The target was a bacterial BFN domain-containing protein.

Target sequence: MSKMVEVVIDSVRVSLTNQQRIVVLREVNTERYLPIWIGPYEAEAITIALQEIEVARPQTHDLLKNVLNALNARLLRIEVVALRDEVFYGNLVVEVNGRILNIDSRPSDALALAVRAHVPILVSREVMDVAGVTPEDDLRSATSRTSSAPLAPPTPPTSSEAEVDTSEERLSVFEDFLANLNLDKLEDEEDEGDEDEKPDK

Starting minibinder sequence: QAWIDMRELSRLLRERFGISPRAYNALFPPGASDIEEQLRSVRAALSGFLSPERAERTARRVVELYEEVREELRRRQ

Predicted structure:
């Protein structure tokens, strides 16, 4: 008897209304889906890996994979193991020297790692039974299509934990974004800087 | 709610607007209830770095890009 079912990542989606991000998992061999709220940076990390986009420097989840490899730890699979108080819990199943280690993880980080490591993704039957959705449930509930399950409560975004220390990093990313936008519009007004003078960063 | 696949969003951001997904994430954090709230949040964040005129102009451009992306993705569904 298996308490786990295998899933694949169906999609990562963004709400155009409120910019929430979800990852949608689909149970293999059925039409059952599990939507999980995730943070914007973890959504990006999963999406980059799904598209197999090459990046110049290892990002966080690439680094995590590299650390496991450097320590001779083999990721066997990841699991979504529990839903408690509207929070999903993940697990990394890792083999080191013939021993199995279970490492607690947010599902978003576990998924970002699993895609990079090409390992299976499992979900407990209990979680899937409680939080999984099917297209038939959508048909019975309303005329409007909310198949992505309005899991709804605006659960605090638990996907990013470094919000206090990252506020200056967020502002730095804002500044980079503004420079790109402003260059397009401001080139006619402020075309004086030769920014390519410092290319190597 | 209108849900858009991030692979399509990422492609549009790169190809049409030259914007990285990371920059988009910084401007449009989750939690805003509507576009006006998002615009206020962007304008407030920009006011620490730009003059009022530039902050307003940039915020309007960000909203315009956001609306173009939404409309394009709706058209594809």
């Amino acid at each position: 008897m298996s308490k786990m079912v295998e899933v694949v990542i169906d999609s990562v989606r963004v709400s155009l209304t409120n910019q929430q991000r979800i990852v949608v998992l689909r149970e293999v061999n059925t039409e059952r889906y599990l939507p999980i709220w995730i943070g914007p940076y973890e959504a990006e990390a999963i999406t980059i890996a799904l598209q197999e986009i090459e990046v110049a420097r290892p990002q966080t989840h690439d680094l995590l994979k590299n650390v496991l490899n450097a320590l001779n730890a083999r990721l066997l699979r990841i699991e979504v193991v529990a839903l408690r108080d509207e929070v999903f819990y993940g697990n990394l199943v890792v083999e080191v020297n013939g021993r199995i280690l279970n490492i607690d993880s947010r599902p978003s980080d576990a998924l970002a790692l699993a895609v990079r490591a090409h390992v299976p993704i499992l979900v407990s039957r209990e979680v899937m039974d409680v939080a999984g959705v099917t297209p038939e449930d959508d048909l019975r509930s309303a005329t409007s299509r909310t198949s992505s399950a309005p899991l709804a409560p605006p659960t605090p975004p638990t996907s990013s934990e470094a919000e206090v220390d990252t506020s200056e990093e967020r502002l730095s990313v804002f500044e980079d974004f503004l420079a790109n936008l402003n260059l397009d519009k401001l080139e006619d007004e402020e075309d004086e800087g030769d920014e390519d003078e410092k290319p190597d960063k | 709610q209108a849900w858009i696949d991030m692979r399509e969003l990422s492609r549009l951001l790169r190809e049409r607007f030259g914007i990285s997904p990371r920059a988009y994430n910084a401007l449009f954090p989750p939690g805003a209830s509507d576009i006006e709230e998002q615009l206020r949040s962007v304008r407030a964040a920009l006011s620490g770095f730009l003059s009022p005129e530039r902050a307003e102009r940039t915020a309007r451009r960000v909203v315009e890009l956001y609306e173009e992306v939404r409309e394009e993705l709706r058209r594809r569904q």

All structures and binding effects described here were computed rather than measured, and these predictions may be mistaken.

## Variant 1: S10N and A32V

The S10N/A32V variant was built from the reference (the best design so far, initially the starting binder) and was predicted to be neither stronger nor weaker. In the binder's first helix, Ser10 had grazed target Gln51, whereas Asn10 grazed Thr47. Binder loop residue 32 only brushed target Asn18 as either alanine or valine. Both positions appeared too peripheral for these changes to matter, and neither was kept.

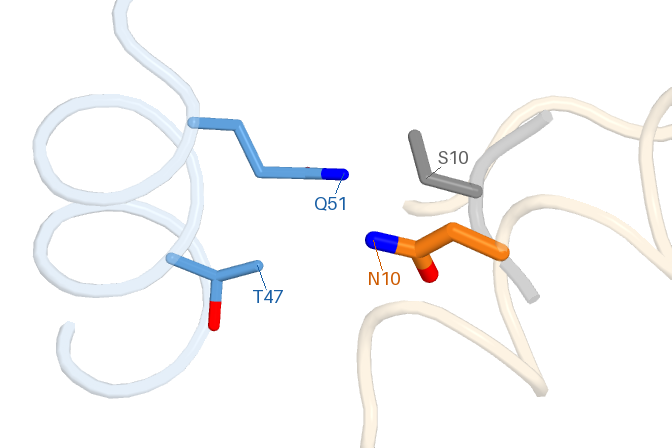
S10N near target Thr47 and Gln51, with the old side chain in gray, the new one in orange and target residues in blue. These views use one predicted model apiece and draw its polar contacts as dashes; the text follows the consensus of the predictions, so the two can differ.

## Variant 2: A23Q

The binder bearing A23Q performed like the reference in the predictions. Ala23, in the second helix, had rested against target Phe177, and glutamine did the same. The longer polar side chain fitted but found no new partner, and the change was not retained.

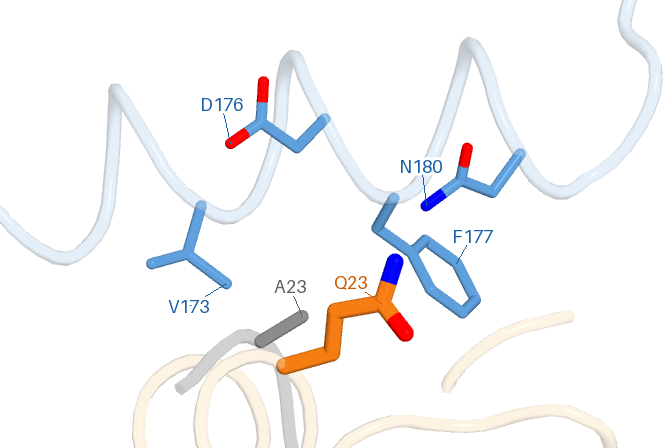
A23Q with target Val173, Asp176, Phe177 and Asn180.

## Variant 3: M6L and Y24F

With M6L and Y24F, the binder was expected to bind less strongly. Met6, in the first helix, had packed against target Val12, Arg13, Val14 and Ala43. Leucine kept the backbone hydrogen bond to Val12 but packed only against Val12 and Ala43. In the second helix, removing the hydroxyl of binder Tyr24 ended its hydrogen bond to target Gln19. The binder also shifted on the target. Either change could have been responsible, and both were discarded.

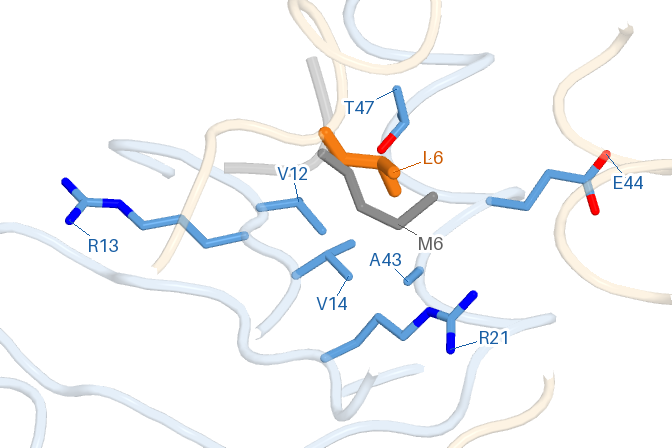
M6L with target Val12, Arg13, Val14 and Ala43.

## Variant 4: L9H and Q38M

The L9H/Q38M variant was computed to bind about as strongly as the reference. Histidine gave up the contact between Leu9, in the binder's first helix, and target Val14. In the third helix, methionine just reached target Gln19, where Gln38 had made no lasting contact. Binder Tyr24 traded its hydrogen bond to Gln19 for packing on Val14, perhaps making up for Leu9. The reference was unchanged.

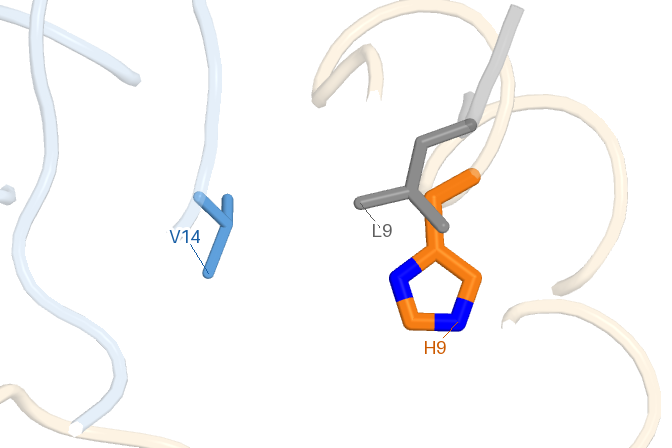
L9H beside target Val14.

## Variant 5: M6R and G31Q

The M6R/G31Q variant was modelled as a weaker binder than the reference and was dropped. It could not be placed reliably on the target, so its contacts were unknown. Arginine may have been unsuited to the largely nonpolar patch around target Val12, Val14 and Ala43 that binder Met6 had covered. Alternatively, glutamine may have strained the binder loop in which Gly31 had formed a backbone hydrogen bond with target Asn18.

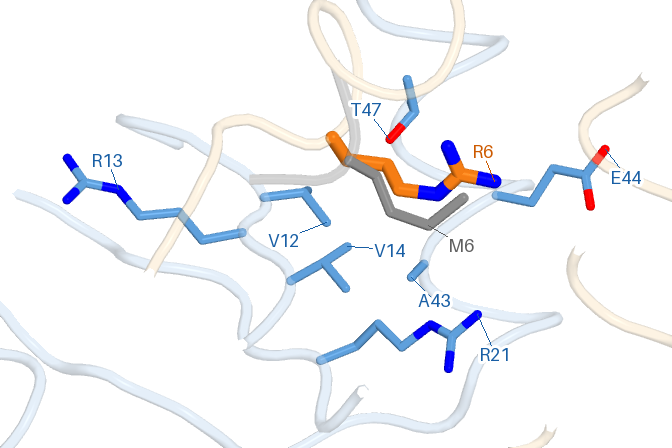
M6R with target Val12, Val14, Ala43 and Glu44.

## Variant 6: G31Y and L65M

The binder carrying G31Y and L65M underperformed the reference in the predictions, and its binding position was uncertain. Leu65, in the fourth helix, had made only marginal contact with target Leu181. Glycine allows backbone angles that other residues disfavor, so the loop beside target Asn18 may have depended on binder Gly31. Both replacements of this glycine came with a second change, however, which left the idea unproven. Neither change was kept.

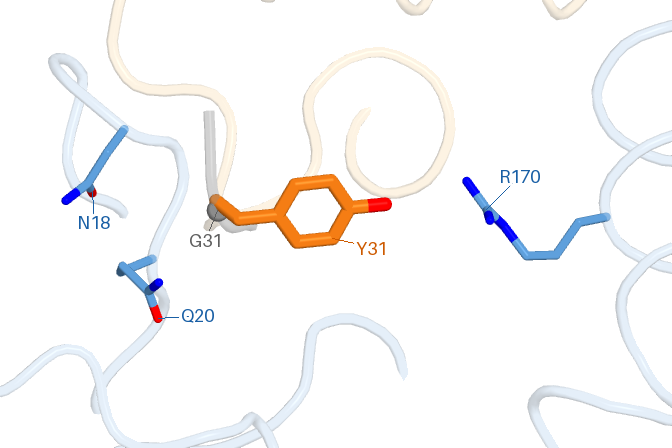
G31Y, laid onto the earlier design's pose, with target Asn18, Gln20 and Arg170.

## Variant 7: I4E

With I4E, the binder was expected to bind far less strongly. Ile4, in the binder's short strand, had paired through its backbone with target Val14 and packed against Leu16. No dependable model of the variant complex emerged. Glutamate probably put a charge against a nonpolar surface, and it also favors strand geometry less than a β-branched residue does. Isoleucine was retained.

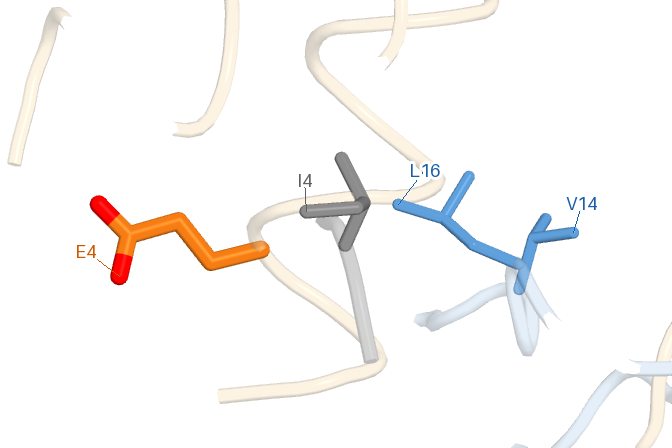
I4E, superimposed on the earlier design's pose, with target Val14 and Leu16.

## Variant 8: L50M

The L50M variant was predicted to bind about as well as the reference. Neither side chain at this binder loop position touched the target consistently, which plausibly explained the tolerance. Binder Trp3 lost contact with target Trp37, and binder Gly31 lost its backbone hydrogen bond to target Asn18, without evident cost. The change was not adopted.

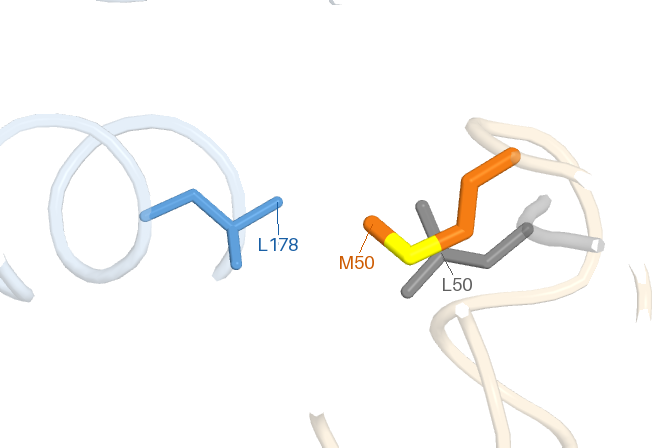
L50M near target Leu178.

## Variant 9: M6E and P30L

The M6E/P30L variant was computed to be weaker than the reference, with no well-defined binding position. As in variant 5, a charge replaced binder Met6, suggesting that the patch at target Val12, Val14 and Ala43 preferred a nonpolar partner. Binder Pro30, however, had packed against target Pro40 and probably stiffened its own loop, so its loss may also have contributed. Both changes were discarded.

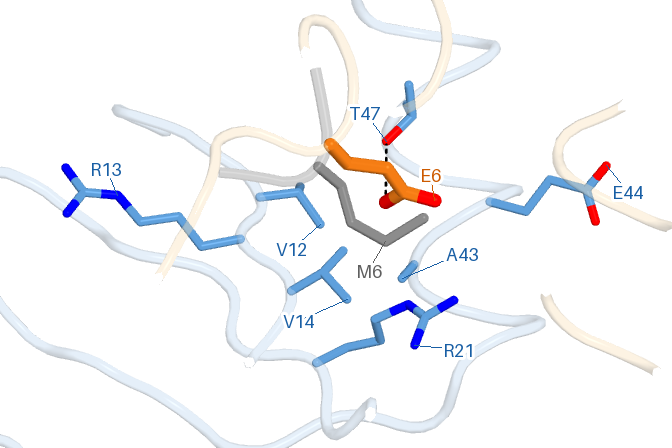
M6E with target Val12, Val14, Ala43 and Glu44.

## Variant 10: A26E

The binder bearing A26E outperformed the reference by a large predicted margin. Ala26, in the second helix, had touched target Val173. Glutamate instead formed a hydrogen bond with target Tyr41 and packed against Phe174. Its length probably let one side chain serve both, with the methylene groups against the ring and the carboxylate at the tyrosine hydroxyl.

Binder Phe49 also gained contact with target Phe174, and binder Arg70 formed a hydrogen bond to the backbone of target Leu16. Binder Tyr24 and Phe28 lost their contacts with target Gln19. This variant became the reference.

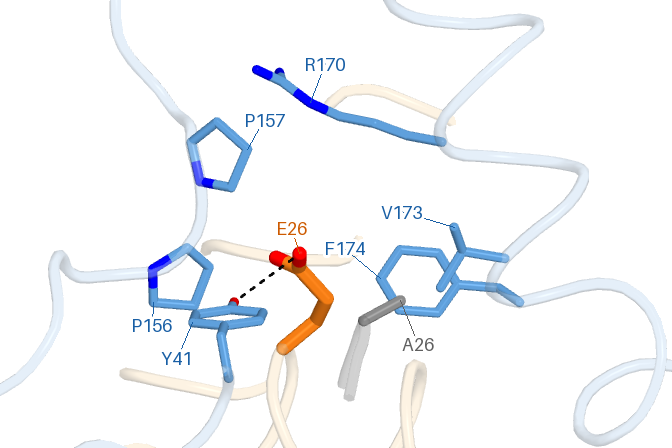
A26E with target Tyr41, Arg170, Val173 and Phe174.

## Variant 11: M6L and R7E

With M6L and R7E, the binder was expected to bind more strongly. Leu6 kept the backbone hydrogen bond to target Val12 and packed against Val12, Val14 and Ala43, giving up only methionine's contact with Glu44. Next to it in the first helix, Glu7 preserved arginine's packing against target Gln51 and added a hydrogen bond to it.

Leucine covered Val14 here, unlike in variant 3, so its fit seemed to depend on context. The gain could not be assigned to either change alone, and both entered the reference.

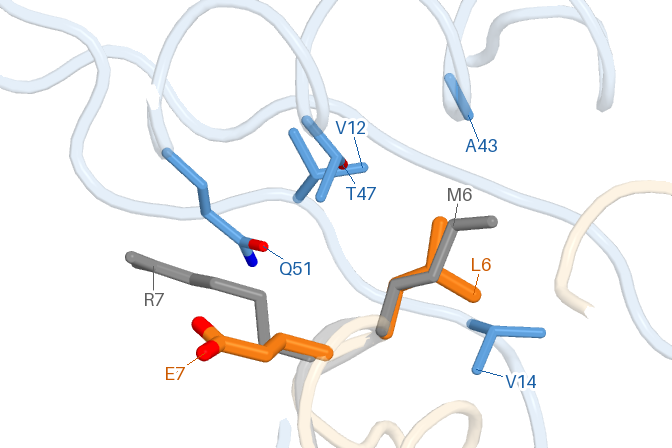
M6L and R7E with target Val12, Val14, Ala43 and Gln51, with the old binder laid onto the new pose.

## Variant 12: S20H and R22K

The S20H/R22K variant was predicted to bind far less strongly, and its placement was unreliable. Binder loop residue Ser20 had only skimmed target Val173. Arg22, in the second helix, had packed against target Tyr41, Glu44 and Val173 and formed a salt bridge with Glu44. Lysine kept the charge but may have lacked the reach and flat guanidinium group needed there. Crowding by histidine was also possible. The reference was retained.

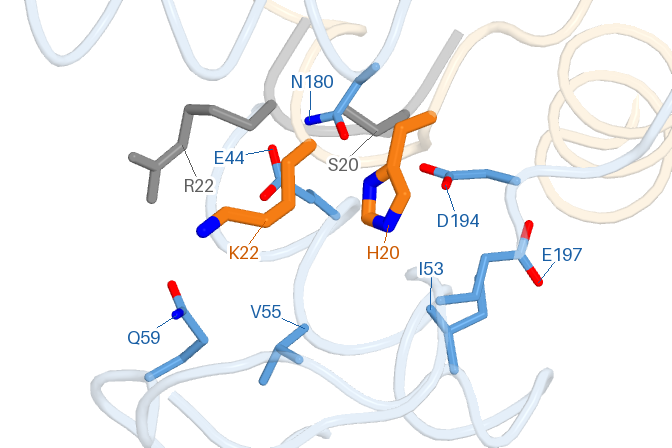
R22K and S20H with target residues including Glu44, Gln59 and Asn180.

## Variant 13: D5E and Y66F

The D5E/Y66F variant was modelled as much weaker than the reference and was dropped. Binder strand residue 5 lightly touched target Ser11, Val12 and Arg13 as either acid. In the fourth helix, Tyr66 had packed against and hydrogen-bonded to target Gln19, whereas phenylalanine did neither. Binder Tyr24 regained its bond to Gln19, while binder Asn25 lost one to target Glu44. The missing Tyr66 hydroxyl was the likelier cause, although it was not tested alone.

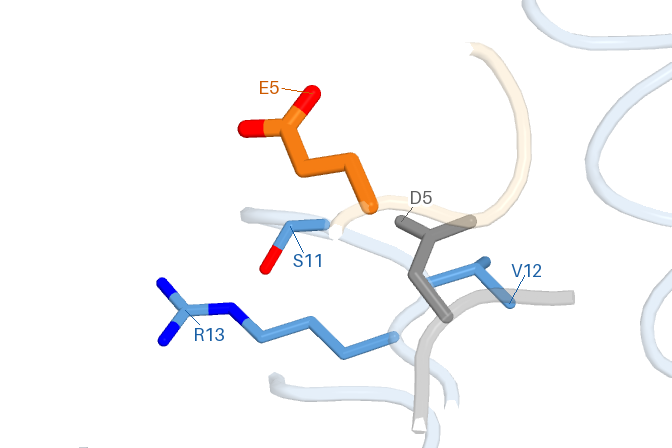
D5E beside target Ser11, Val12 and Arg13.

## Variant 14: A23V

The binder carrying A23V fell short of the reference in the predictions. Ala23 had by now been packing against target Phe174, whereas valine met Val173 and Phe177. The binder shifted, and its Leu6 and Leu9 lost contact with target Ala43 and Val14, respectively. Because glutamine had been tolerated earlier, size alone was an unlikely explanation. Valine's β-branch may have fitted poorly in this helix, and alanine was kept.

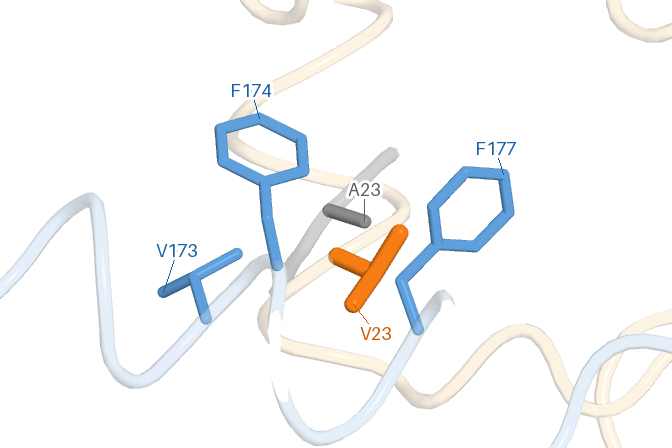
A23V with target Val173, Phe174 and Phe177.

## Variant 15: E7A

With E7A, the binder was expected to bind about as strongly as before. Alanine still packed against target Gln51 and hydrogen-bonded to it through the backbone. The binder's Glu7 carboxylate thus appeared dispensable, and the gain in variant 11 may have come from Leu6 or from removing Arg7. Glutamate remained in the reference.

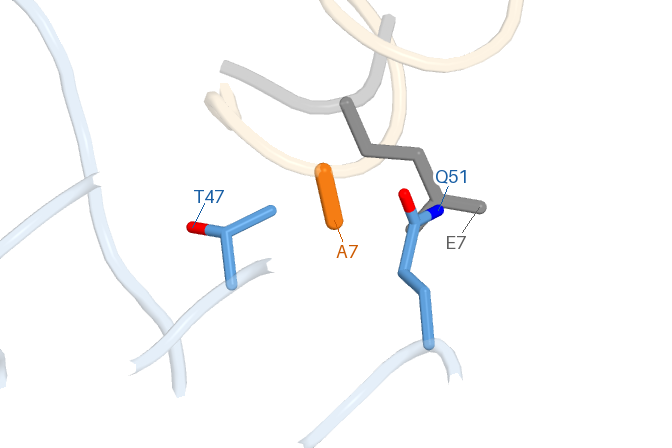
E7A with target Thr47 and Gln51.

## Variant 16: R22N and T58Y

The R22N/T58Y variant was computed to bind far less strongly and gave no trustworthy binding position. Short, neutral asparagine could not have reproduced the salt bridge from binder Arg22 to target Glu44. Tyrosine added bulk to the fourth helix, where Thr58 had only brushed target Leu181. Together with variant 12, this pointed to a need for arginine, though both tests included a second change. Neither change was kept.

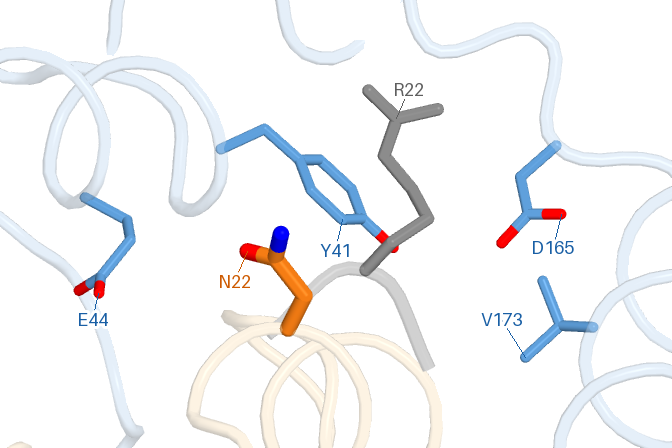
R22N with target Tyr41, Glu44 and Val173.

## Variant 17: N25I and L27V

The N25I/L27V variant was predicted to be much weaker than the reference and was discarded. Binder Asn25 had formed hydrogen bonds with target Arg21, Glu44 and the Pro40 backbone. Isoleucine lost them all while still packing against Pro40 and Tyr41. Binder Val27 kept leucine's contact with target Phe174 and added Phe177. The lost polar network was the likelier cause, although two new β-branched residues may also have destabilized the second helix.

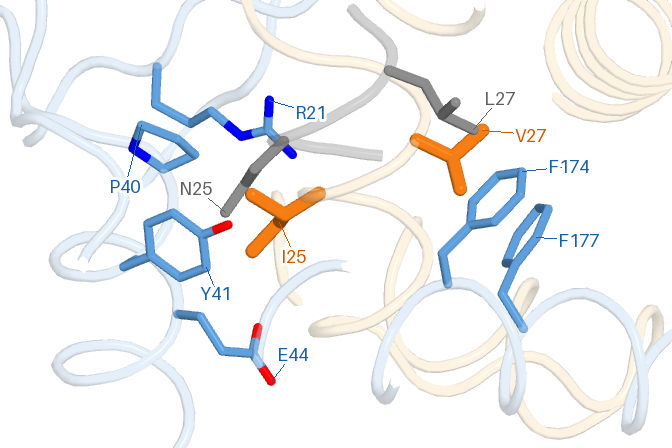
N25I and L27V with target Arg21, Pro40, Tyr41, Glu44, Phe174 and Phe177.

## Variant 18: Q1G and I4V

The binder bearing Q1G and I4V outperformed the reference in the predictions. At the N-terminus, glycine gave up the hydrogen bond from Gln1 to target Ser15 and only grazed Thr17. Val4, nonpolar and β-branched like isoleucine, preserved the strand pairing with target Val14 and the packing against Leu16. Binder Ala2 stopped packing against Leu16. These contacts did not explain the gain. Both changes were carried forward.

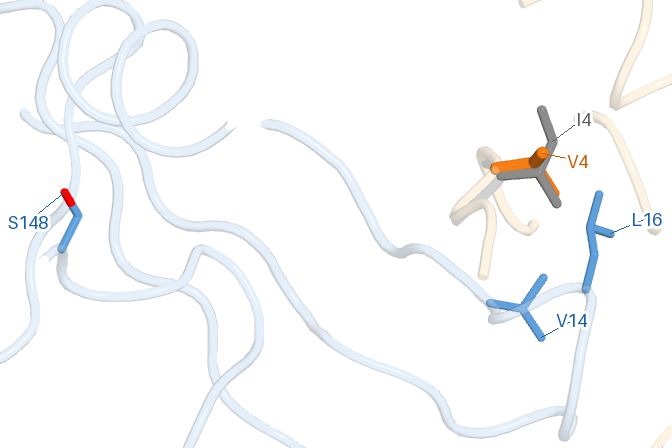
I4V with target Val14 and Leu16.

## Overall best design

Variant 18 was the best design. It combined Q1G, I4V, M6L, R7E and A26E, and was predicted to bind far more strongly than the starting binder.

Final sequence: GAWVDLEELSRLLRERFGISPRAYNELFPPGASDIEEQLRSVRAALSGFLSPERAERTARRVVELYEEVREELRRRQ

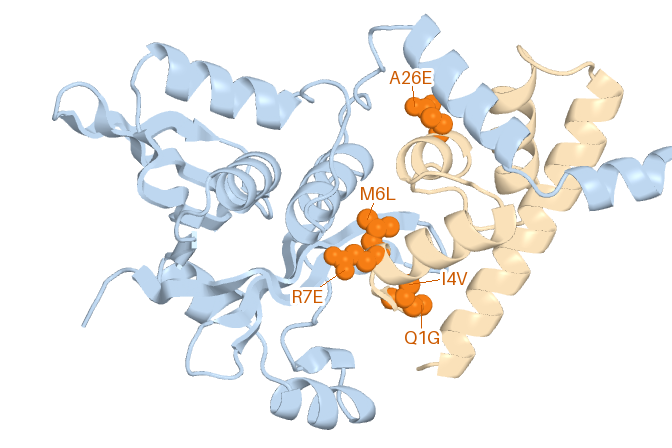
The final complex, with the target in pale blue, the binder in pale orange and side chains that differ from the start as orange spheres.

## What the target favored

The predictions favored a binder whose residues 2, 4 and 6 paired through the backbone with target Leu16, Val14 and Val12, with binder Trp3 packed alongside. Position 4 suited a nonpolar β-branched residue, and position 6 suited leucine or methionine. Every variant with a charge at either position fared worse.

Around target Tyr41 and Glu44, the predictions favored precisely placed polar groups on the binder's second helix: arginine at 22, asparagine at 25 and glutamate at 26. Glu26 gave the clearest single gain, and in the final model it also formed a salt bridge with target Arg170. Nearby, target Phe174 and Phe177 were covered by nonpolar binder residues, including Ile19, Leu27, Leu46, Phe49 and Val62. Target Gln19 appeared to prefer the hydroxyl of binder Tyr66.

The predictions disfavored valine at binder position 23. On the weaker evidence of paired changes, they also disfavored replacing binder Arg22, Asn25, Pro30, Gly31 or Tyr66, even with close analogues such as lysine at 22 or phenylalanine at 66. Binder positions 7, 9, 10, 32, 38 and 50 tolerated the substitutions tried.